User: The target is a DeoR-like helix-turn-helix domain protein from Rickettsia.

Target sequence: MSRAERINALIVKWQIKVGSNRSNSVDQEIIKNLAVTPFCTINNISKKFSVAFTTAQRAINKLEKLGIILQTSTGKRDKIYCATDILKILEEPTRITENLNS

Starting minibinder sequence: ESAKERFFRDISYIFAENGKMIKSPKALIKKLEQELKDAQKLLAEAEGGKDPYPERWIRVLKRFIRILKQ

Here is the predicted structure of the unmutated complex.
């Protein structure tokens, strides 16, 4: 499976984990955004999705409890959270082998 | 489809904007360079610690940009 397919499978798995109820739309949006940028802060989410800081905080806390994201900083400024499973997929070696027809 | 074409398509889907795959290698490189700049800002805010995830993300982005520019 390609990296895009494996990342999409994680996104789907996580969306099921948070629930498909319409009241969880911010949770769903955060999860989709992790595929593009596997880091977030409460402020970044609040600004990006136009939600209150406390709404973003609740969503991030939920995703952390479910094991989807992990706090990676000690909170000197904004706490930084990472989707480590996505980062690990992206870190896998990329072998762009030019044609071996020599 | 060459390995590089598969890599481009794969990364274009990962970094899609508003559900739309990035169609141009130049646009994809520009997107990745913006993500790299943002990641470097996050690294400046992170404390030294056990898990240097911003540094790992920076390495990934640089590698992807390098591959796309080849």
């Amino acid at each position: 499976m390609s990296r895009a397919e494996r990342i999409n499978a994680l996104i789907v798995k996580w969306q099921i984990k948070v629930g498909s109820n319409r009241s969880n739309s911010v949770d769903q949006e955060i999860i989709k955004n992790l595929a593009v940028t596997p880091f977030c802060t409460i402020n970044n989410i609040s600004k990006k999705f136009s939600v209150a800081f406390t709404t973003a905080q609740r969503a991030i806390n939920k995703l952390e409890k479910l094991g989807i994201i992990l706090q990676t900083s000690t909170g000197k400024r904004d706490k930084i959270y990472c989707a480590t499973d996505i980062l690990k997929i992206l870190e896998e070696p990329t072998r762009i082998t030019e044609n071996l027809n020599s | 489809e060459s390995a590089k074409e598969r890599f481009f398509r794969d990364i274009s889907y990962i970094f899609a904007e508003n559900g739309k795959m990035i169609k141009s290698p130049k646009a994809l490189i520009k997107k990745l360079e913006q993500e790299l700049k943002d990641a470097q800002k996050l690294l400046a805010e992170a404390e030294g610690g056990k898990d240097p995830y911003p540094e790992r993300w920076i390495r990934v982005l640089k590698r992807f940009i390098r591959i796309l520019k080849q």

Expert: All structures and binding effects discussed here are computed predictions, not experimental measurements.

User: In the first step, does E35Q + E47D weaken or strengthen binding to the target?

Expert: It is predicted to strengthen binding, and becomes the current lead. In binder helix 2, E35 hydrogen-bonds to target T37, whereas Q35 bonds to the backbone of target V36. An amide can donate a hydrogen bond as well as accept one, which may suit this spot. In a binder loop, D47 grazes target R77, where E47 has no lasting contact. Binder K4 also gains contact with target L100. This step alone cannot separate the substitutions.

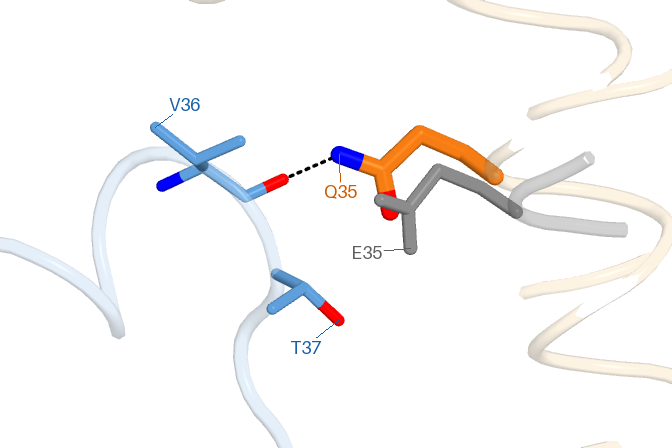
E35Q beside target V36 and T37, with the old side chain in gray, the new one in orange and target residues in blue. The close-ups each come from a single predicted structure, whose polar contacts are dashed; the text goes by what most predictions agree on, which may be fewer bonds.

User: Weaker or stronger: the binder with D10G + F15L?

Expert: Weaker, by prediction, so both are dropped. In binder helix 1, D10 rests against target R3 and hydrogen-bonds to the backbone of A4, while G10 only brushes A4. Binder I14 loses R3 too. L15 keeps the contact F15 makes with target V36. The lost aspartate interactions and glycine's poor helix propensity are plausible causes, though F15L may contribute.

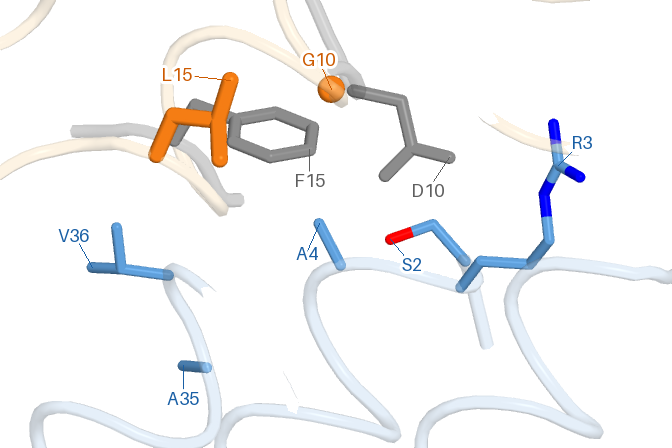
D10G + F15L with target R3, A4 and V36.

User: Does the Y13R variant weaken or strengthen the association of the binder with the target?

Expert: It does neither in the model, and the lead stands. Y13, in binder helix 1, skims target A4; R13 lies against it and forms a salt bridge with target E5. Binder E17 gains target V36, while K4 loses target L100. An attractive new charge pair does not guarantee a net gain.

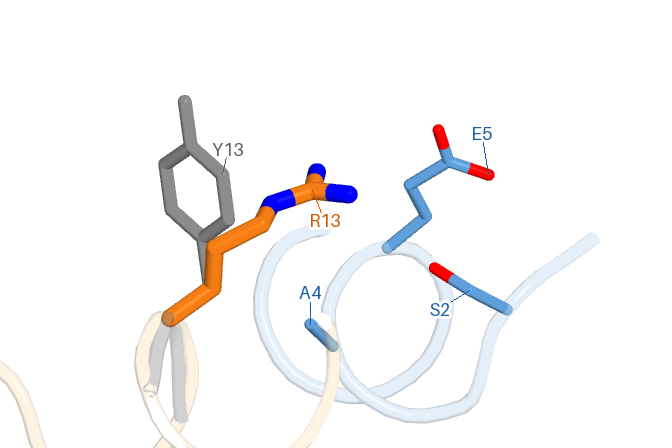
Y13R near target S2, A4 and E5.

User: Does D47E weaken or strengthen binding?

Expert: Neither; predicted binding is steady, and D47 stays. The longer loop residue trades a faint contact with target R77 for contact with G75. Since this undoes half of the first step at no apparent cost, E35Q probably accounts for that gain.

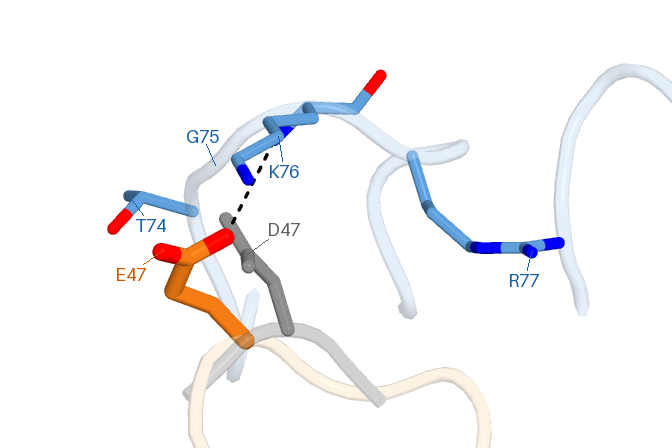
D47E beside target T74, G75, K76 and R77.

User: Weaker or stronger: the binder with F7V + V60H?

Expert: Predicted weaker, so neither is kept. In binder helix 1, F7 leans on target T94, but the smaller V7 has no persistent partner. In helix 3, V60 touches target L90 and E91; H60 hydrogen-bonds to E91 but gives up L90. The binder repositions, and its D10 loses the bond to target A4. Lost nonpolar contact at either site could be responsible.

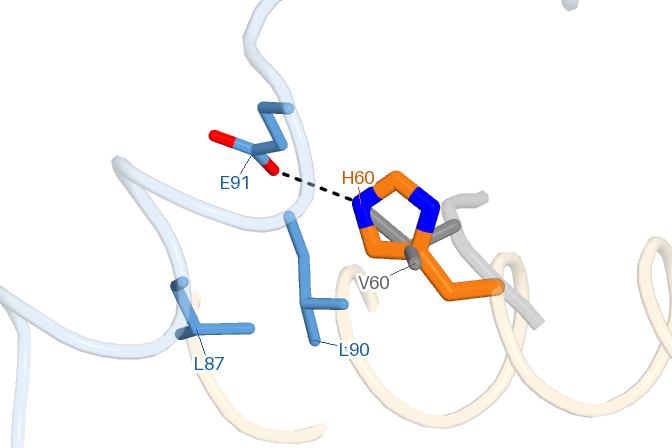
V60H with target L87, L90 and E91.

User: Does the I67E variant weaken or strengthen the association?

Expert: It weakens the modelled association and is set aside. Near the end of binder helix 3, I67 sits against target T94 and I96. E67 hydrogen-bonds to T94 but leaves I96, and binder K4 and D10 lose contact with target L100 and R3, respectively. A charged group seems a poor replacement for a hydrocarbon side chain here, even with a hydrogen bond.

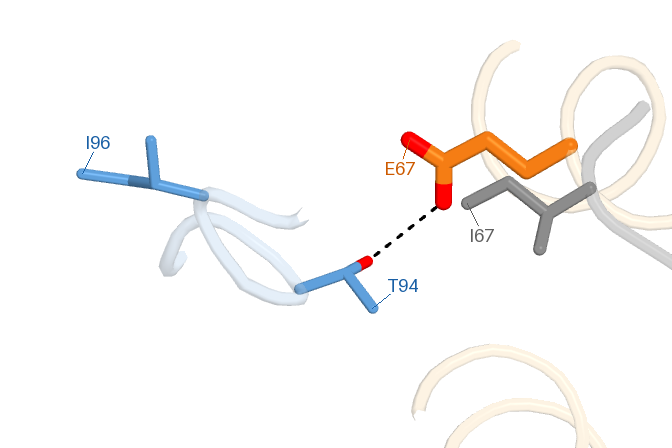
I67E near target T94 and I96.

User: Does K4Y + R56Y weaken or strengthen binding?

Expert: It is expected to weaken binding greatly, so the lead is unchanged. In binder helix 1, Y4 lacks K4's contact with target L100. In helix 3, R56 lies along target L87 and E91 and forms a salt bridge with E91; uncharged Y56 retains only L87. The binder settles differently, and its F7 and Q35 lose target T94 and V36. The missing salt bridge is a suspect, but is not isolated here.

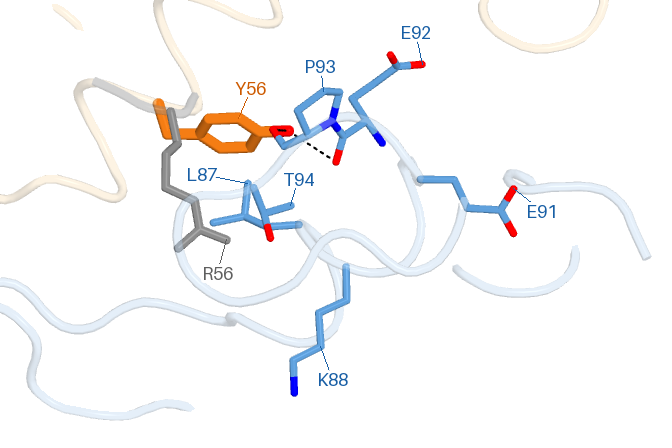
R56Y with target L87, K88 and E91.

User: Weaker or stronger: the binder with D51S + Y53H?

Expert: Weaker in the prediction, and both are discarded. In the loop before binder helix 3, S51 hydrogen-bonds to target T72, which D51 hardly reaches. Within that helix, H53 keeps Y53's contacts with target F39, T72 and L87, but exchanges T84 for C82. Binder R63 also loses its bond to the backbone of target E91. The smaller, more polar ring may cover this largely nonpolar patch less well, though either substitution could matter.

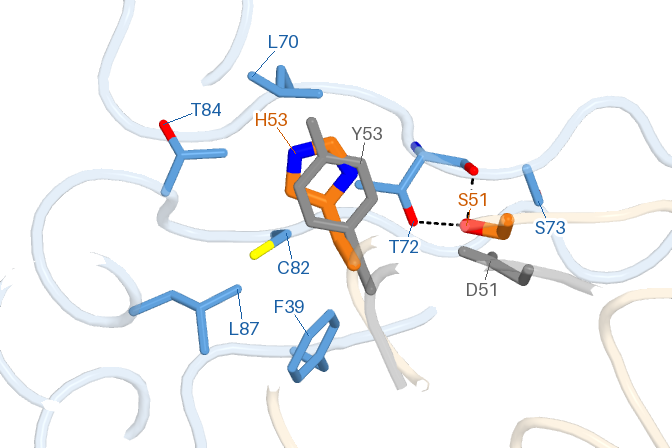
D51S + Y53H among target F39, T72, C82, T84 and L87.

User: Does the P52E variant weaken or strengthen the association?

Expert: It strengthens the predicted association and joins the current lead. Neither proline nor glutamate at this position, at the start of binder helix 3, touches the target consistently. Binder D47 gains contact with target G75. Removing proline might let the adjoining loop adjust, but the contacts do not really explain the gain.

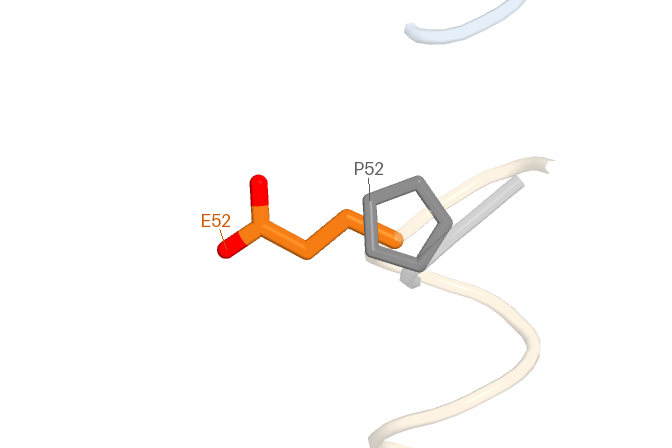
P52E, with no target residue close enough to be drawn.

User: Does F7N + R56Y weaken or strengthen binding?

Expert: It sharply weakens computed binding, so neither is adopted. Binder F7 covers target T94 and I96 in this lead, while small, polar N7 only grazes I96. Binder Y56 hydrogen-bonds to the backbone of target L90 and E91, but loses the salt bridge and the L87 contact. The binder moves, and its D10 leaves target R3 and A4. Both substitutions remove interactions, so the cost cannot be assigned to one.

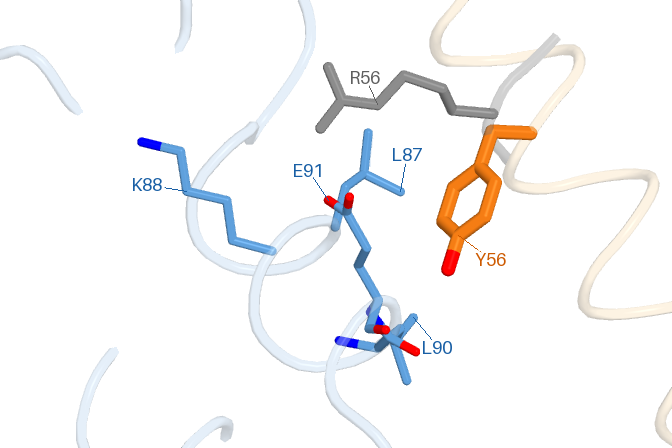
R56Y beside target L87, L90 and E91.

User: Weaker or stronger: the binder with R6H + D47E?

Expert: Neither, as modelled, and the lead stays. Position 6 in binder helix 1 has no regular target contact with either side chain. Binder E47 loses D47's contact with target T74, but still touches G75 and bonds to its backbone. This loop position appears to accept either acid.

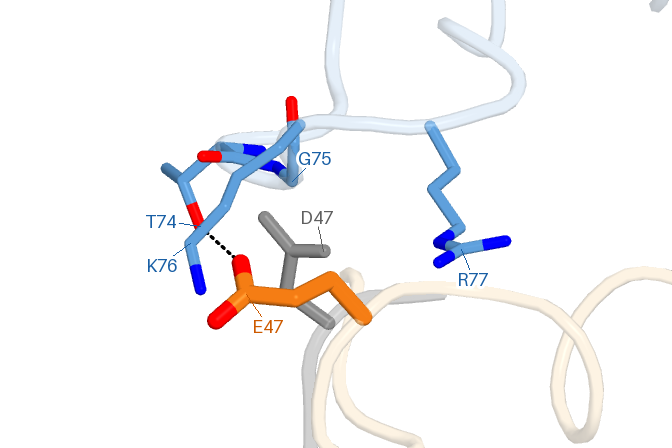
D47E near target T74, G75 and K76.

User: Does the D51Q + Y53T variant weaken or strengthen the association?

Expert: It is predicted to weaken it severely and is not carried forward. Binder D51 hydrogen-bonds to target T72 in this lead; Q51 instead touches S73 and I80. Binder T53 keeps target T72 and C82 but loses Y53's reach to F39 and T84. Binder Q35 and L42 also lose target V36 and I80. Together with Y53H, this suggests a need for a large ring, although position 51 changes both times.

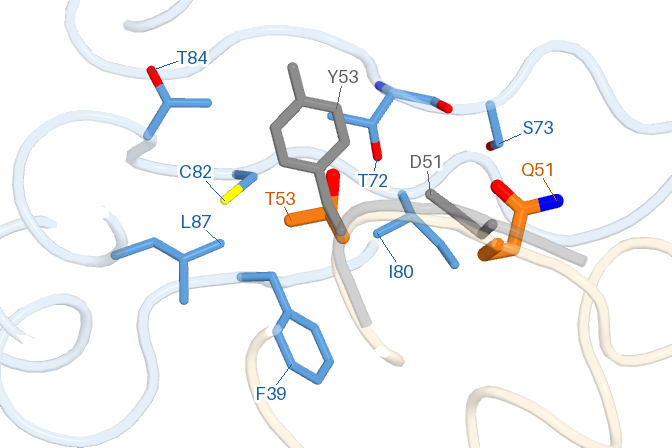
D51Q + Y53T among target F39, T72, S73, I80, C82 and T84.

User: Does Y13R + P54V weaken or strengthen binding?

Expert: It strengthens predicted binding, and both enter the current lead. Binder R13 again meets target A4 and pairs with E5. In helix 3, V54 keeps P54's contact with target F39 and adds I80, extending the hydrophobic contact. Binder D10 gains a hydrogen bond to target S2, and E17 reaches target V36. Y13R alone is neutral on an earlier lead, which hints at P54V or the combination, but P54V is not tested alone.

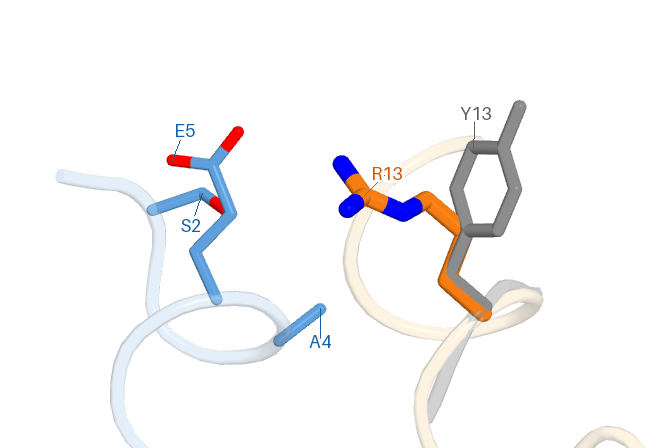
Y13R with target S2, A4 and E5.

User: Weaker or stronger: the binder with L42Y?

Expert: Weaker, the model predicts, so L42 remains. This leucine in binder helix 2 nestles against target F39 and I80. Y42 keeps F39, touches T41 and hydrogen-bonds to N44, but both it and binder V54 lose I80. The bulkier ring apparently disturbs a nonpolar fit that the new bond cannot replace.

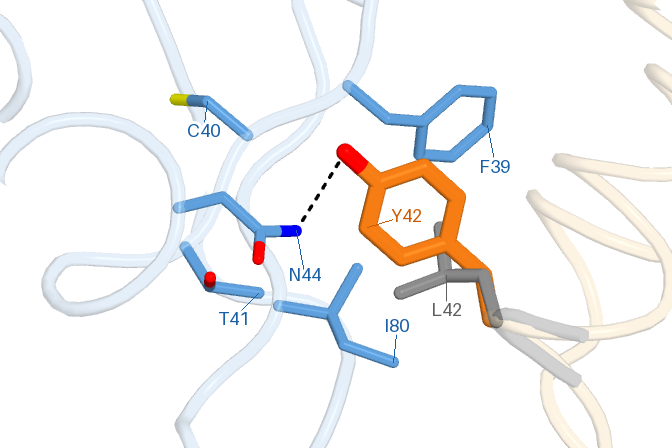
L42Y near target F39, T41, N44 and I80.

User: Does the D47E + R56Y variant weaken or strengthen the association?

Expert: It weakens the computed association by a wide margin, leaving the lead as it is. Binder E47 keeps target G75 but loses D47's bond to the K76 backbone. Binder Y56 still touches target L87 and E91, with a backbone hydrogen bond replacing the salt bridge. Binder D10, I14 and Q35 lose contacts too. Because D47E is neutral on earlier leads, R56Y is the likely cause, and every variant containing it lacks that salt bridge and fares far worse.

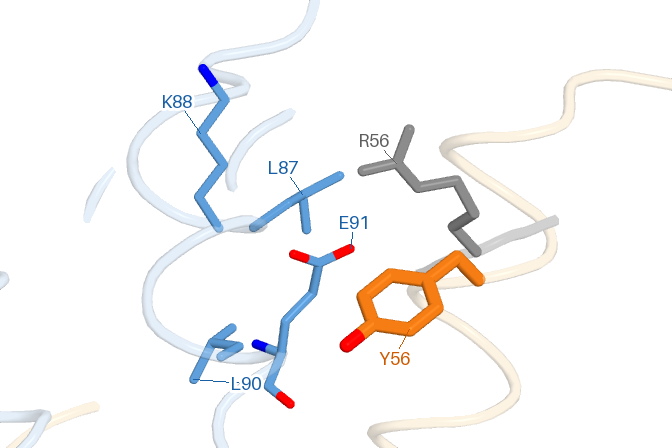
R56Y with target L87, K88, L90 and E91.

User: Does Q35E + W57Y weaken or strengthen binding?

Expert: Neither; binding is expected to hold steady, and the lead is retained. Binder E35 keeps the hydrogen bond to target T37 but loses the one to the V36 backbone. In helix 3, Y57 meets the same target residues as W57: P38, F39, L87 and L90. Either aromatic seems to fit. Q35 may matter less in this lead, or the substitutions may offset each other.

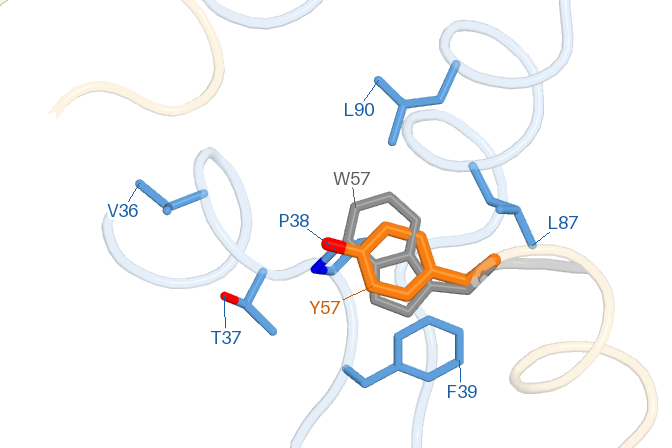
W57Y among target P38, F39, L87 and L90.

User: Weaker or stronger: the binder with V60S?

Expert: Weaker in the model, so V60 stays. Valine in binder helix 3 sits against target L90 and E91, which serine scarcely reaches. Binder D10 and E17 also lose target S2 and V36. Serine and histidine both give up close contact with L90, suggesting that a compact nonpolar side chain suits this site.

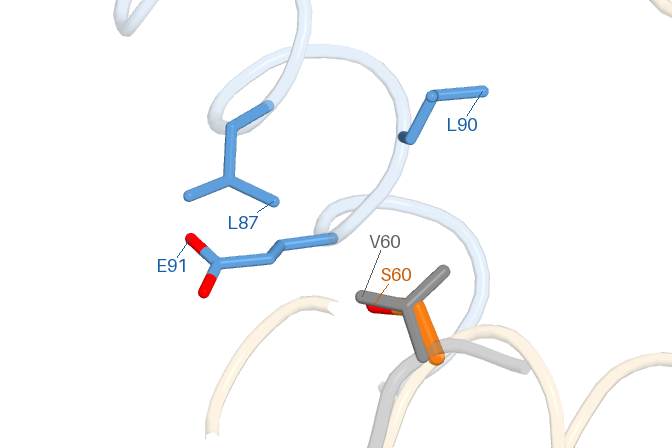
V60S beside target L87, L90 and E91.

User: Which design is best overall, and what does this target want from a binder?

Expert: The best carries Y13R + E35Q + E47D + P52E + P54V. It is predicted to bind far better than the starting design, with a confidently modelled interface.

Final sequence: ESAKERFFRDISRIFAENGKMIKSPKALIKKLEQQLKDAQKLLAEADGGKDEYVERWIRVLKRFIRILKQ

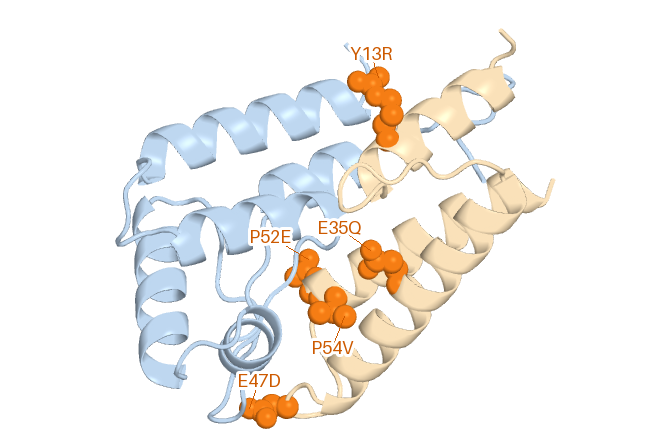
The final complex, with the target in pale blue, the binder in pale orange and side chains that differ from the start as orange spheres.

The predictions favor nonpolar coverage of target F39, I80, L87 and L90. On the binder, that means leucine at 42, valine at 54 and 60, tyrosine at 53, and tryptophan or tyrosine at 57. Binder F7 and I67 supply hydrophobic contact around target T94 and I96. The evidence for positions 7, 53, 54 and 57 comes only from paired substitutions.

Among the binder's polar residues, the predictions favor R56 paired with target E91, D10 at the start of the target's first helix, and probably Q35 beside target V36 and T37. Binder R63 bonds to the target backbone from L90 to E92, though its importance is untested. Glutamate is preferred to proline at binder position 52, while 47 accepts either acid.

The changes to avoid are removing the positive charge at binder position 56, shrinking the rings at 7 and 53, and trading nonpolar contact for a hydrogen bond. In these models, new bonds at 42, 60 and 67 all come with weaker predicted binding.